Editing a nanobody against an Azospirillum DUF892 protein

The surface this nanobody covers is helical, with leucines, a valine and a tyrosine lying among polar and charged side chains. It belongs to a DUF892 family protein from an unclassified Azospirillum, and the sequence here may be just one domain of it.

Target: MTELEYLNRHHEVTETYIGLARLRLQEGLPGEAGRLLDHCCQKLNELREERMGPELTAKAKAAGLIA

Starting nanobody: QVQLQESGGGLVQAGGSLRLSCAASGRTSSLKWMGWFRKAPGKEREFVAAIIWEPDFPYYADSVKGRFAFSRDNAKNTVYLQMNSLKPEDTAVYYCVATSKLVDIRRFIEYVDYWGQGTQVTVSS

All structures and effects on binding here are computed, reflecting how a structure prediction model rates the interface, and none is measured. Numbering runs sequentially along each chain, without an antibody scheme. Each design is compared with the parent, the best design up to that point, and edits are always in the nanobody.

Leu102Glu, in CDR3, is predicted to bind far worse. The parent's leucine lies against the target's Glu12, Val13, Thr16 and Tyr17, and its backbone hydrogen bonds to Thr16. With glutamate, the model cannot place the nanobody reliably. A likely reason is that a carboxylate is costly to bury against valine and an aromatic ring, especially beside another acid.

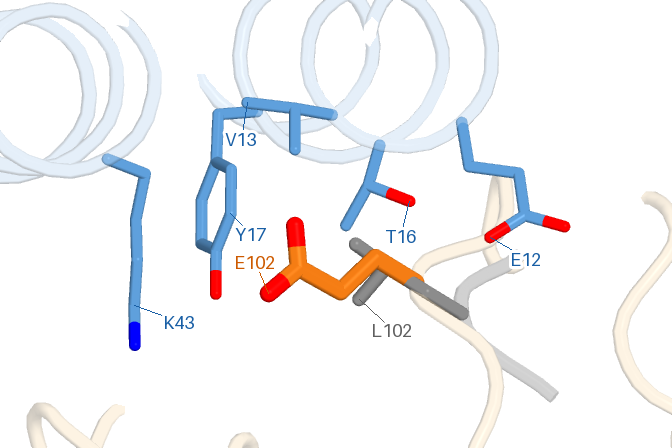
Leu102Glu near target Glu12, Val13, Thr16 and Tyr17, with the old side chain gray, the new one orange and target residues blue. In every panel, a dashed line is a polar contact in that particular model; the text goes by what most predictions agree on, which may be fewer bonds.

With Ile52His, in CDR2, predicted affinity is much lower. Isoleucine rests on the target's Tyr17, while histidine yields no trustworthy complex. A flat, polar ring is probably a poor substitute for an aliphatic side chain against this tyrosine.

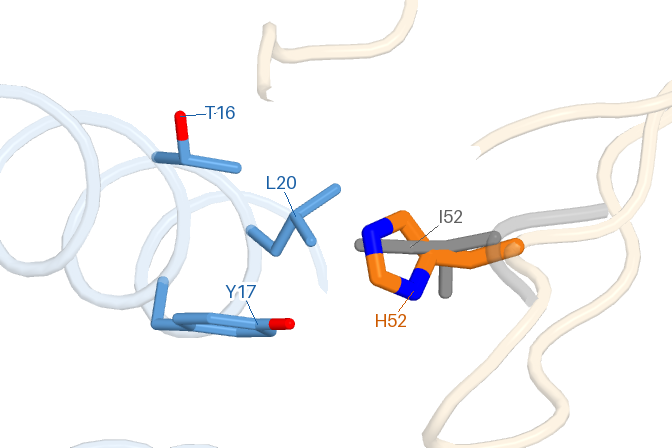
Ile52His with target Thr16, Tyr17 and Leu20.

Ile52Leu + Pro55Ser + Arg106Gly + Val112Ile is expected to hurt badly. In the parent, Ile52 meets the target's Tyr17 and CDR2's Pro55 covers its Leu36 and His39. In CDR3, Arg106 only grazes target Gly19 and Val112 has no lasting contact. The edited nanobody has no dependable placement, and no single edit can be blamed.

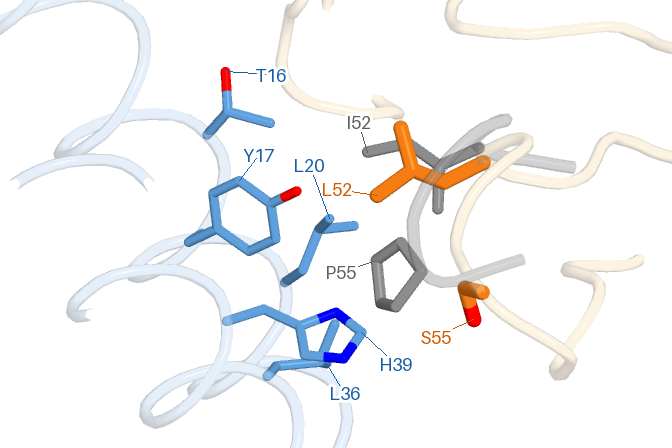
Ile52Leu and Pro55Ser with target Thr16, Tyr17, Leu20, Leu36 and His39.

Pro58Ile, in CDR2, is predicted to bind better and becomes the parent. Both residues make a backbone hydrogen bond to the target's Arg24, so the differences lie with their neighbors. The nanobody's Pro55 picks up Tyr17, and its Phe57 trades Glu32 for Leu20 and Arg24, both of which its Tyr59 lets go. Removing proline's backbone constraint may let the loop settle with the phenylalanine on a more hydrophobic surface.

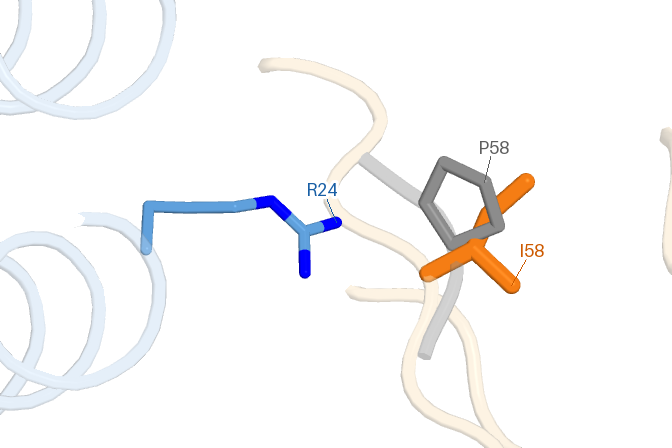
Pro58Ile with target Arg24.

Ile52Leu, now on its own, is superior by the score and is carried forward. In this parent, isoleucine touches the target's Tyr17 and Leu20, whereas leucine keeps only Tyr17. The nanobody's Asp104 gains contact with Gly19, its Pro55 leaves Leu36, and its framework Lys65 loses a salt bridge to Glu27. These contacts do not readily explain the gain, though leucine's different branching may fit the site better. An edit from a poorly rated combination can evidently deserve a separate test.

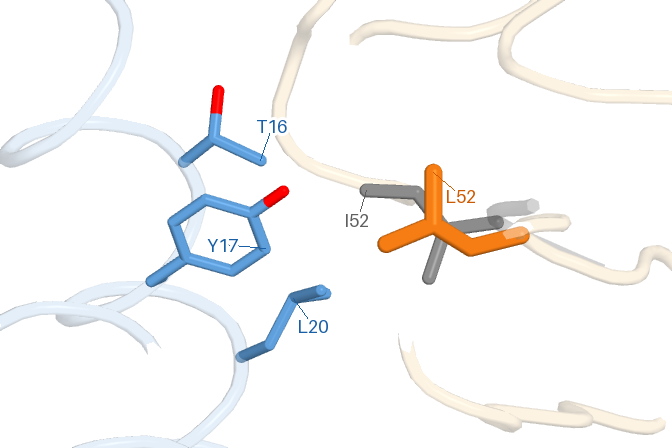
Ile52Leu with target Thr16, Tyr17 and Leu20.

Ile58Val + Tyr59Phe + Leu102Phe + Arg106Asp is predicted to impair binding severely. The parent's Ile58 bonds through its backbone to target Arg24, Tyr59 leans on Leu23, Leu102 sits on Val13, Thr16 and Tyr17, and Arg106 brushes Gly19. After the edits, the model finds no convincing arrangement. Phenylalanine may crowd the leucine's site, or the charge reversal at 106 may be unwelcome, but this design cannot separate the causes.

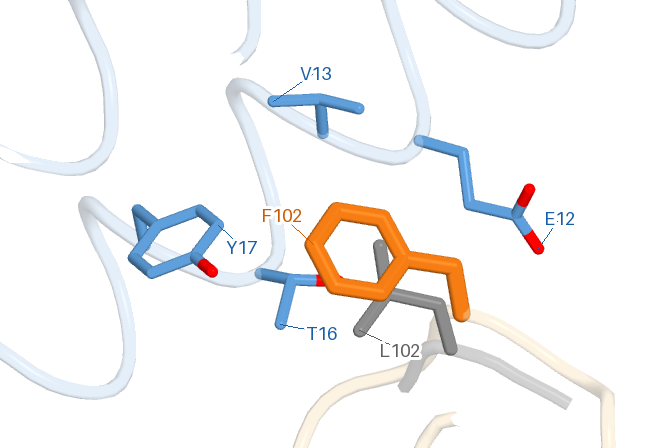
Leu102Phe with target Glu12, Val13, Thr16 and Tyr17.

Glu110Gly leaves predicted affinity about level, and the parent stays. Neither residue at this CDR3 position keeps a contact with the target, which fits the indifference to losing both a side chain and a charge.

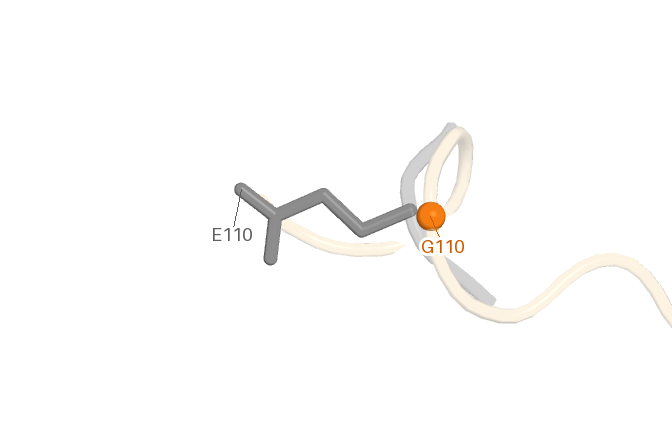
Glu110Gly, with no target residue close enough to draw.

Pro55Ala is expected to make little difference and is not kept. Proline touches the target's Tyr17 and His39, while alanine holds on to Tyr17 and adds a backbone hydrogen bond to Arg35. Next door, the nanobody's Glu54 stops resting on His39, and its hydrogen bond to Tyr17 no longer runs through the backbone. The gains and losses appear to cancel.

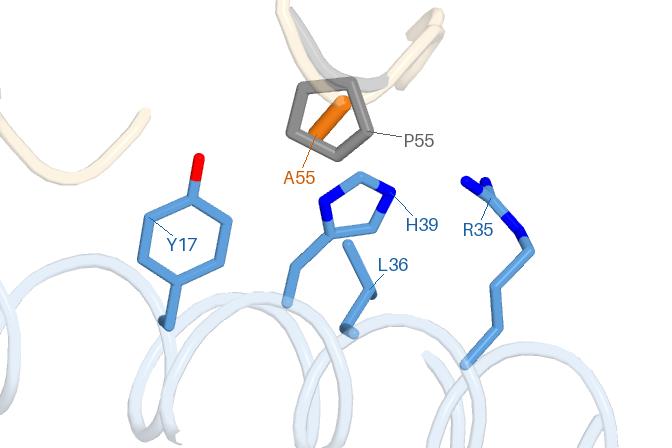
Pro55Ala with target Tyr17, Arg35, Leu36 and His39.

Asp104Glu, in CDR3, is roughly even with the parent by the score and is set aside. Aspartate sits against the target's Gly19, and the longer glutamate reaches Thr16 and Leu20 instead. The charge is unchanged and neither acid forms a salt bridge, so this looks like an exchange of modest contacts.

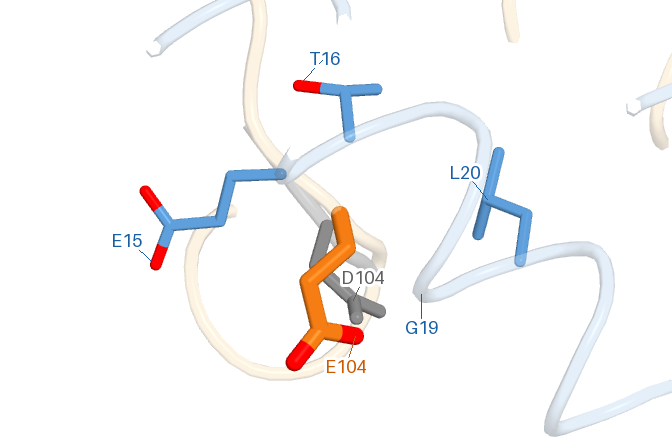
Asp104Glu with target Glu15, Thr16, Gly19 and Leu20.

For Met34Val + Trp53Leu + Pro55Ala + Glu110Gly, predicted affinity is higher, and all four edits pass into the new parent. Positions 34 in CDR1, 53 in CDR2 and 110 in CDR3 have no persistent target contact before or after. Ala55 again keeps the target's Tyr17, gives up His39 and bonds to Arg35, with the same shifts at neighboring Glu54. The nanobody's Lys32 also comes near target Lys43, a like-charge pairing unlikely to be useful.

Pro55Ala and Glu110Gly were each neutral alone, which points toward the other two edits or toward the combination. An indirect effect on loop shape is plausible, but the contacts do not identify the cause.

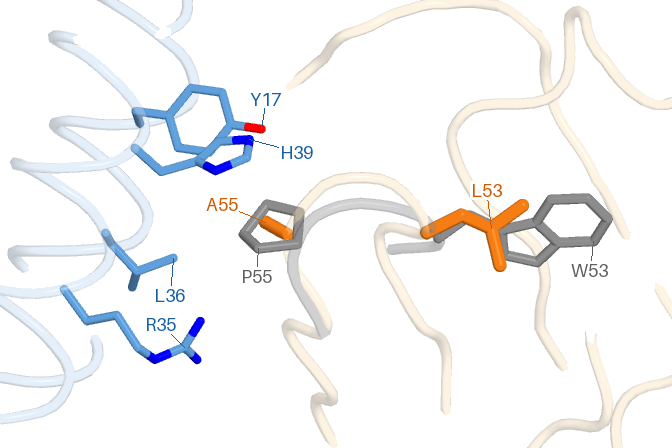
Pro55Ala and Trp53Leu with target Tyr17, Arg35, Leu36 and His39.

Leu52Phe is predicted to bind worse. The ring extends leucine's contact with target Tyr17 to Thr16 and Leu20, but the nanobody's Ala55 and Leu102 both lose Tyr17. New contacts from its Phe57 to Leu23 and its Leu102 to Glu12 do not make up the difference, nor does Lys32 moving away from target Lys43. The bulkier residue seems to displace its neighbors from the tyrosine, so touching more of the target need not mean a better fit.

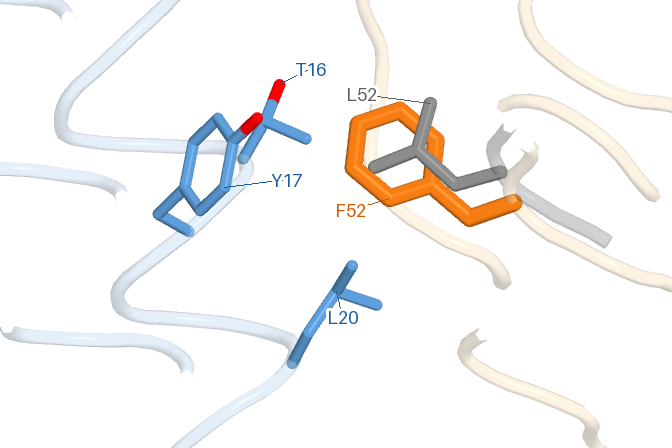
Leu52Phe with target Thr16, Tyr17 and Leu20.

Glu54Trp + Ala55Val + Phe57Ser + Tyr59Trp, all in CDR2, is far inferior by the score. Glu54 hydrogen bonds to the target's Tyr17 and His39 and forms a salt bridge with Lys43, while tryptophan merely lies against Tyr17 and His39. Val55 exchanges Tyr17 and the Arg35 bond for Leu36 and His39. Ser57 hydrogen bonds to Arg24 but gives up phenylalanine's packing on Leu20, Arg24 and Leu36. Trp59 spreads from Leu23 onto Leu20 and Arg24, and the nanobody's Leu52 loses Tyr17. The missing salt bridge and the missing ring at 57 are reasonable suspects, though neither is tested alone.

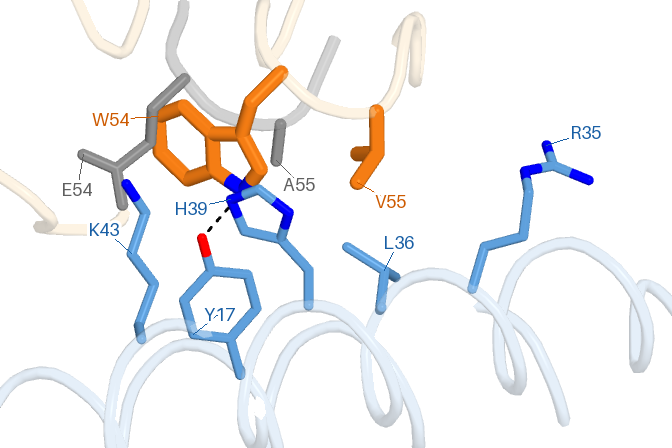
Glu54Trp and Ala55Val with target Tyr17, Arg35, Leu36, His39 and Lys43.

Ile105Glu, in CDR3, is expected to hurt binding. Isoleucine rests on the target's Leu20, and glutamate touches both Leu20 and Leu23. Leucines offer a carboxylate no polar partner, so the broader contact probably fails to repay the cost of shedding water.

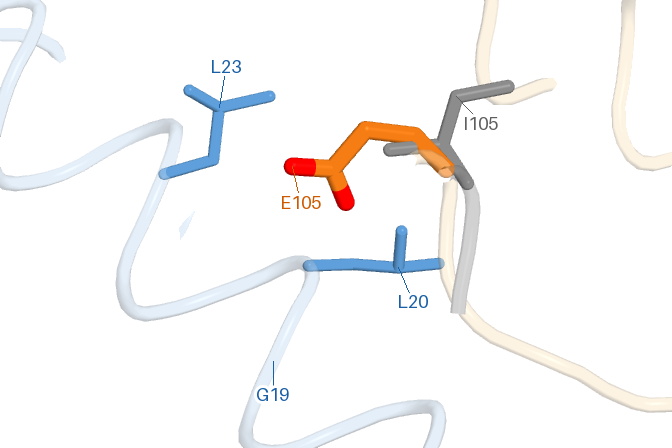
Ile105Glu with target Gly19, Leu20 and Leu23.

Under Leu52Gly, predicted affinity is far lower. The side chain that met the target's Tyr17 is gone, and no reliable complex emerges. Glycine likely leaves a gap and loosens the loop. Taken with histidine and phenylalanine, it suggests that this position needs a medium-sized aliphatic residue.

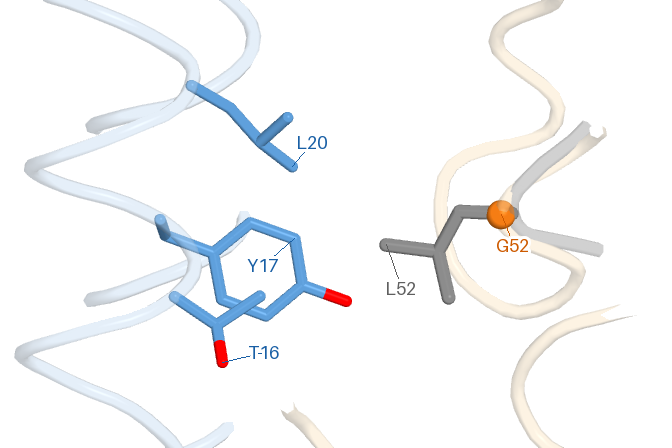
Leu52Gly with target Thr16, Tyr17 and Leu20.

Asp56Phe + Phe57Arg + Val103Ala + Asp104Asn is predicted to bind much worse. The parent's Asp56, Val103 and Asp104 only skim the target, but Phe57 lies across its Leu20, Arg24 and Leu36. The model cannot settle on a placement for this design. Putting arginine on those leucines, beside another positive charge, is a plausible cause, although the other edits may contribute.

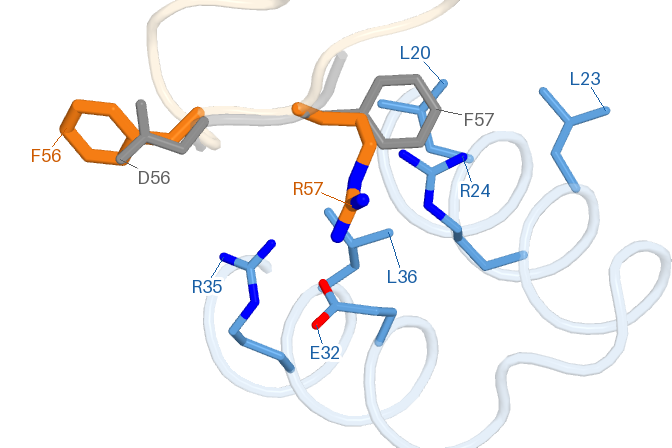
Phe57Arg and Asp56Phe laid onto the parent's pose, with target Leu20, Leu23, Arg24, Glu32, Arg35 and Leu36.

Arg107Gln, in CDR3, is predicted to bind about as well as the parent, which is retained. Arginine forms a salt bridge with the target's Glu15, and glutamine makes only glancing contact there. The bridge seems to contribute little, perhaps because water competes for both charges.

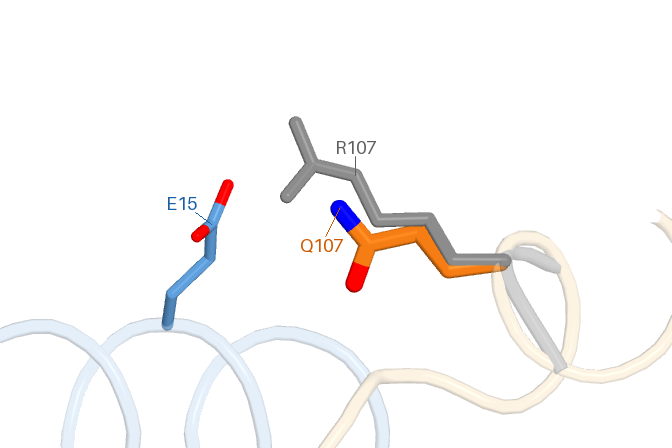
Arg107Gln with target Glu15.

The best design overall carries Met34Val + Ile52Leu + Trp53Leu + Pro55Ala + Pro58Ile + Glu110Gly. It is predicted to bind far better than the starting nanobody, and its interface is modelled with confidence.

Final nanobody: QVQLQESGGGLVQAGGSLRLSCAASGRTSSLKWVGWFRKAPGKEREFVAAILLEADFIYYADSVKGRFAFSRDNAKNTVYLQMNSLKPEDTAVYYCVATSKLVDIRRFIGYVDYWGQGTQVTVSS

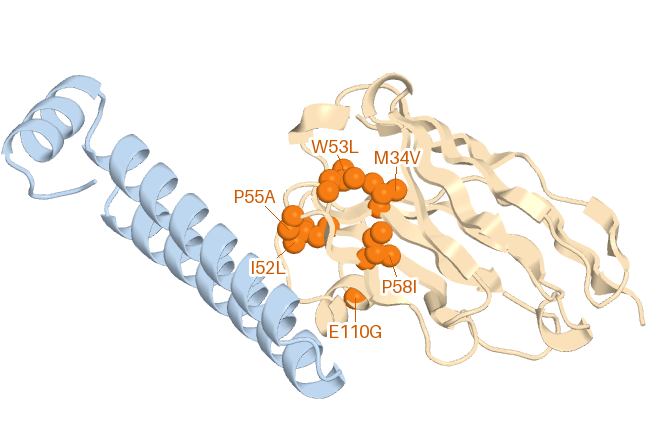
The whole final complex, with the target pale blue, the nanobody pale orange and side chains that differ from the start as orange spheres.

The predictions favor a binder that covers the target's Tyr17 and Leu20 with well-fitted hydrophobic side chains. On the nanobody, that means leucine at 52 against Tyr17, leucine at 102 across Val13, Thr16 and Tyr17, and isoleucine at 105 on Leu20, where Trp33 also rests. Isoleucine is preferred to proline at 58, whose backbone bonds to target Arg24, and either alanine or proline serves at 55.

The best-rated complex also has Phe57 spanning the target's Leu20, Arg24 and Leu36, Tyr59 on Leu23, and Glu54 linking Tyr17, His39 and Lys43. These aromatics and this acid look worth keeping, though they were changed only alongside other edits. There appears to be more freedom at 107 and 110, and either acid suits 104. The predictions weigh against glutamate at 102 or 105, against a ring or glycine at 52, and against extra bulk that pushes neighboring residues off the target's Tyr17.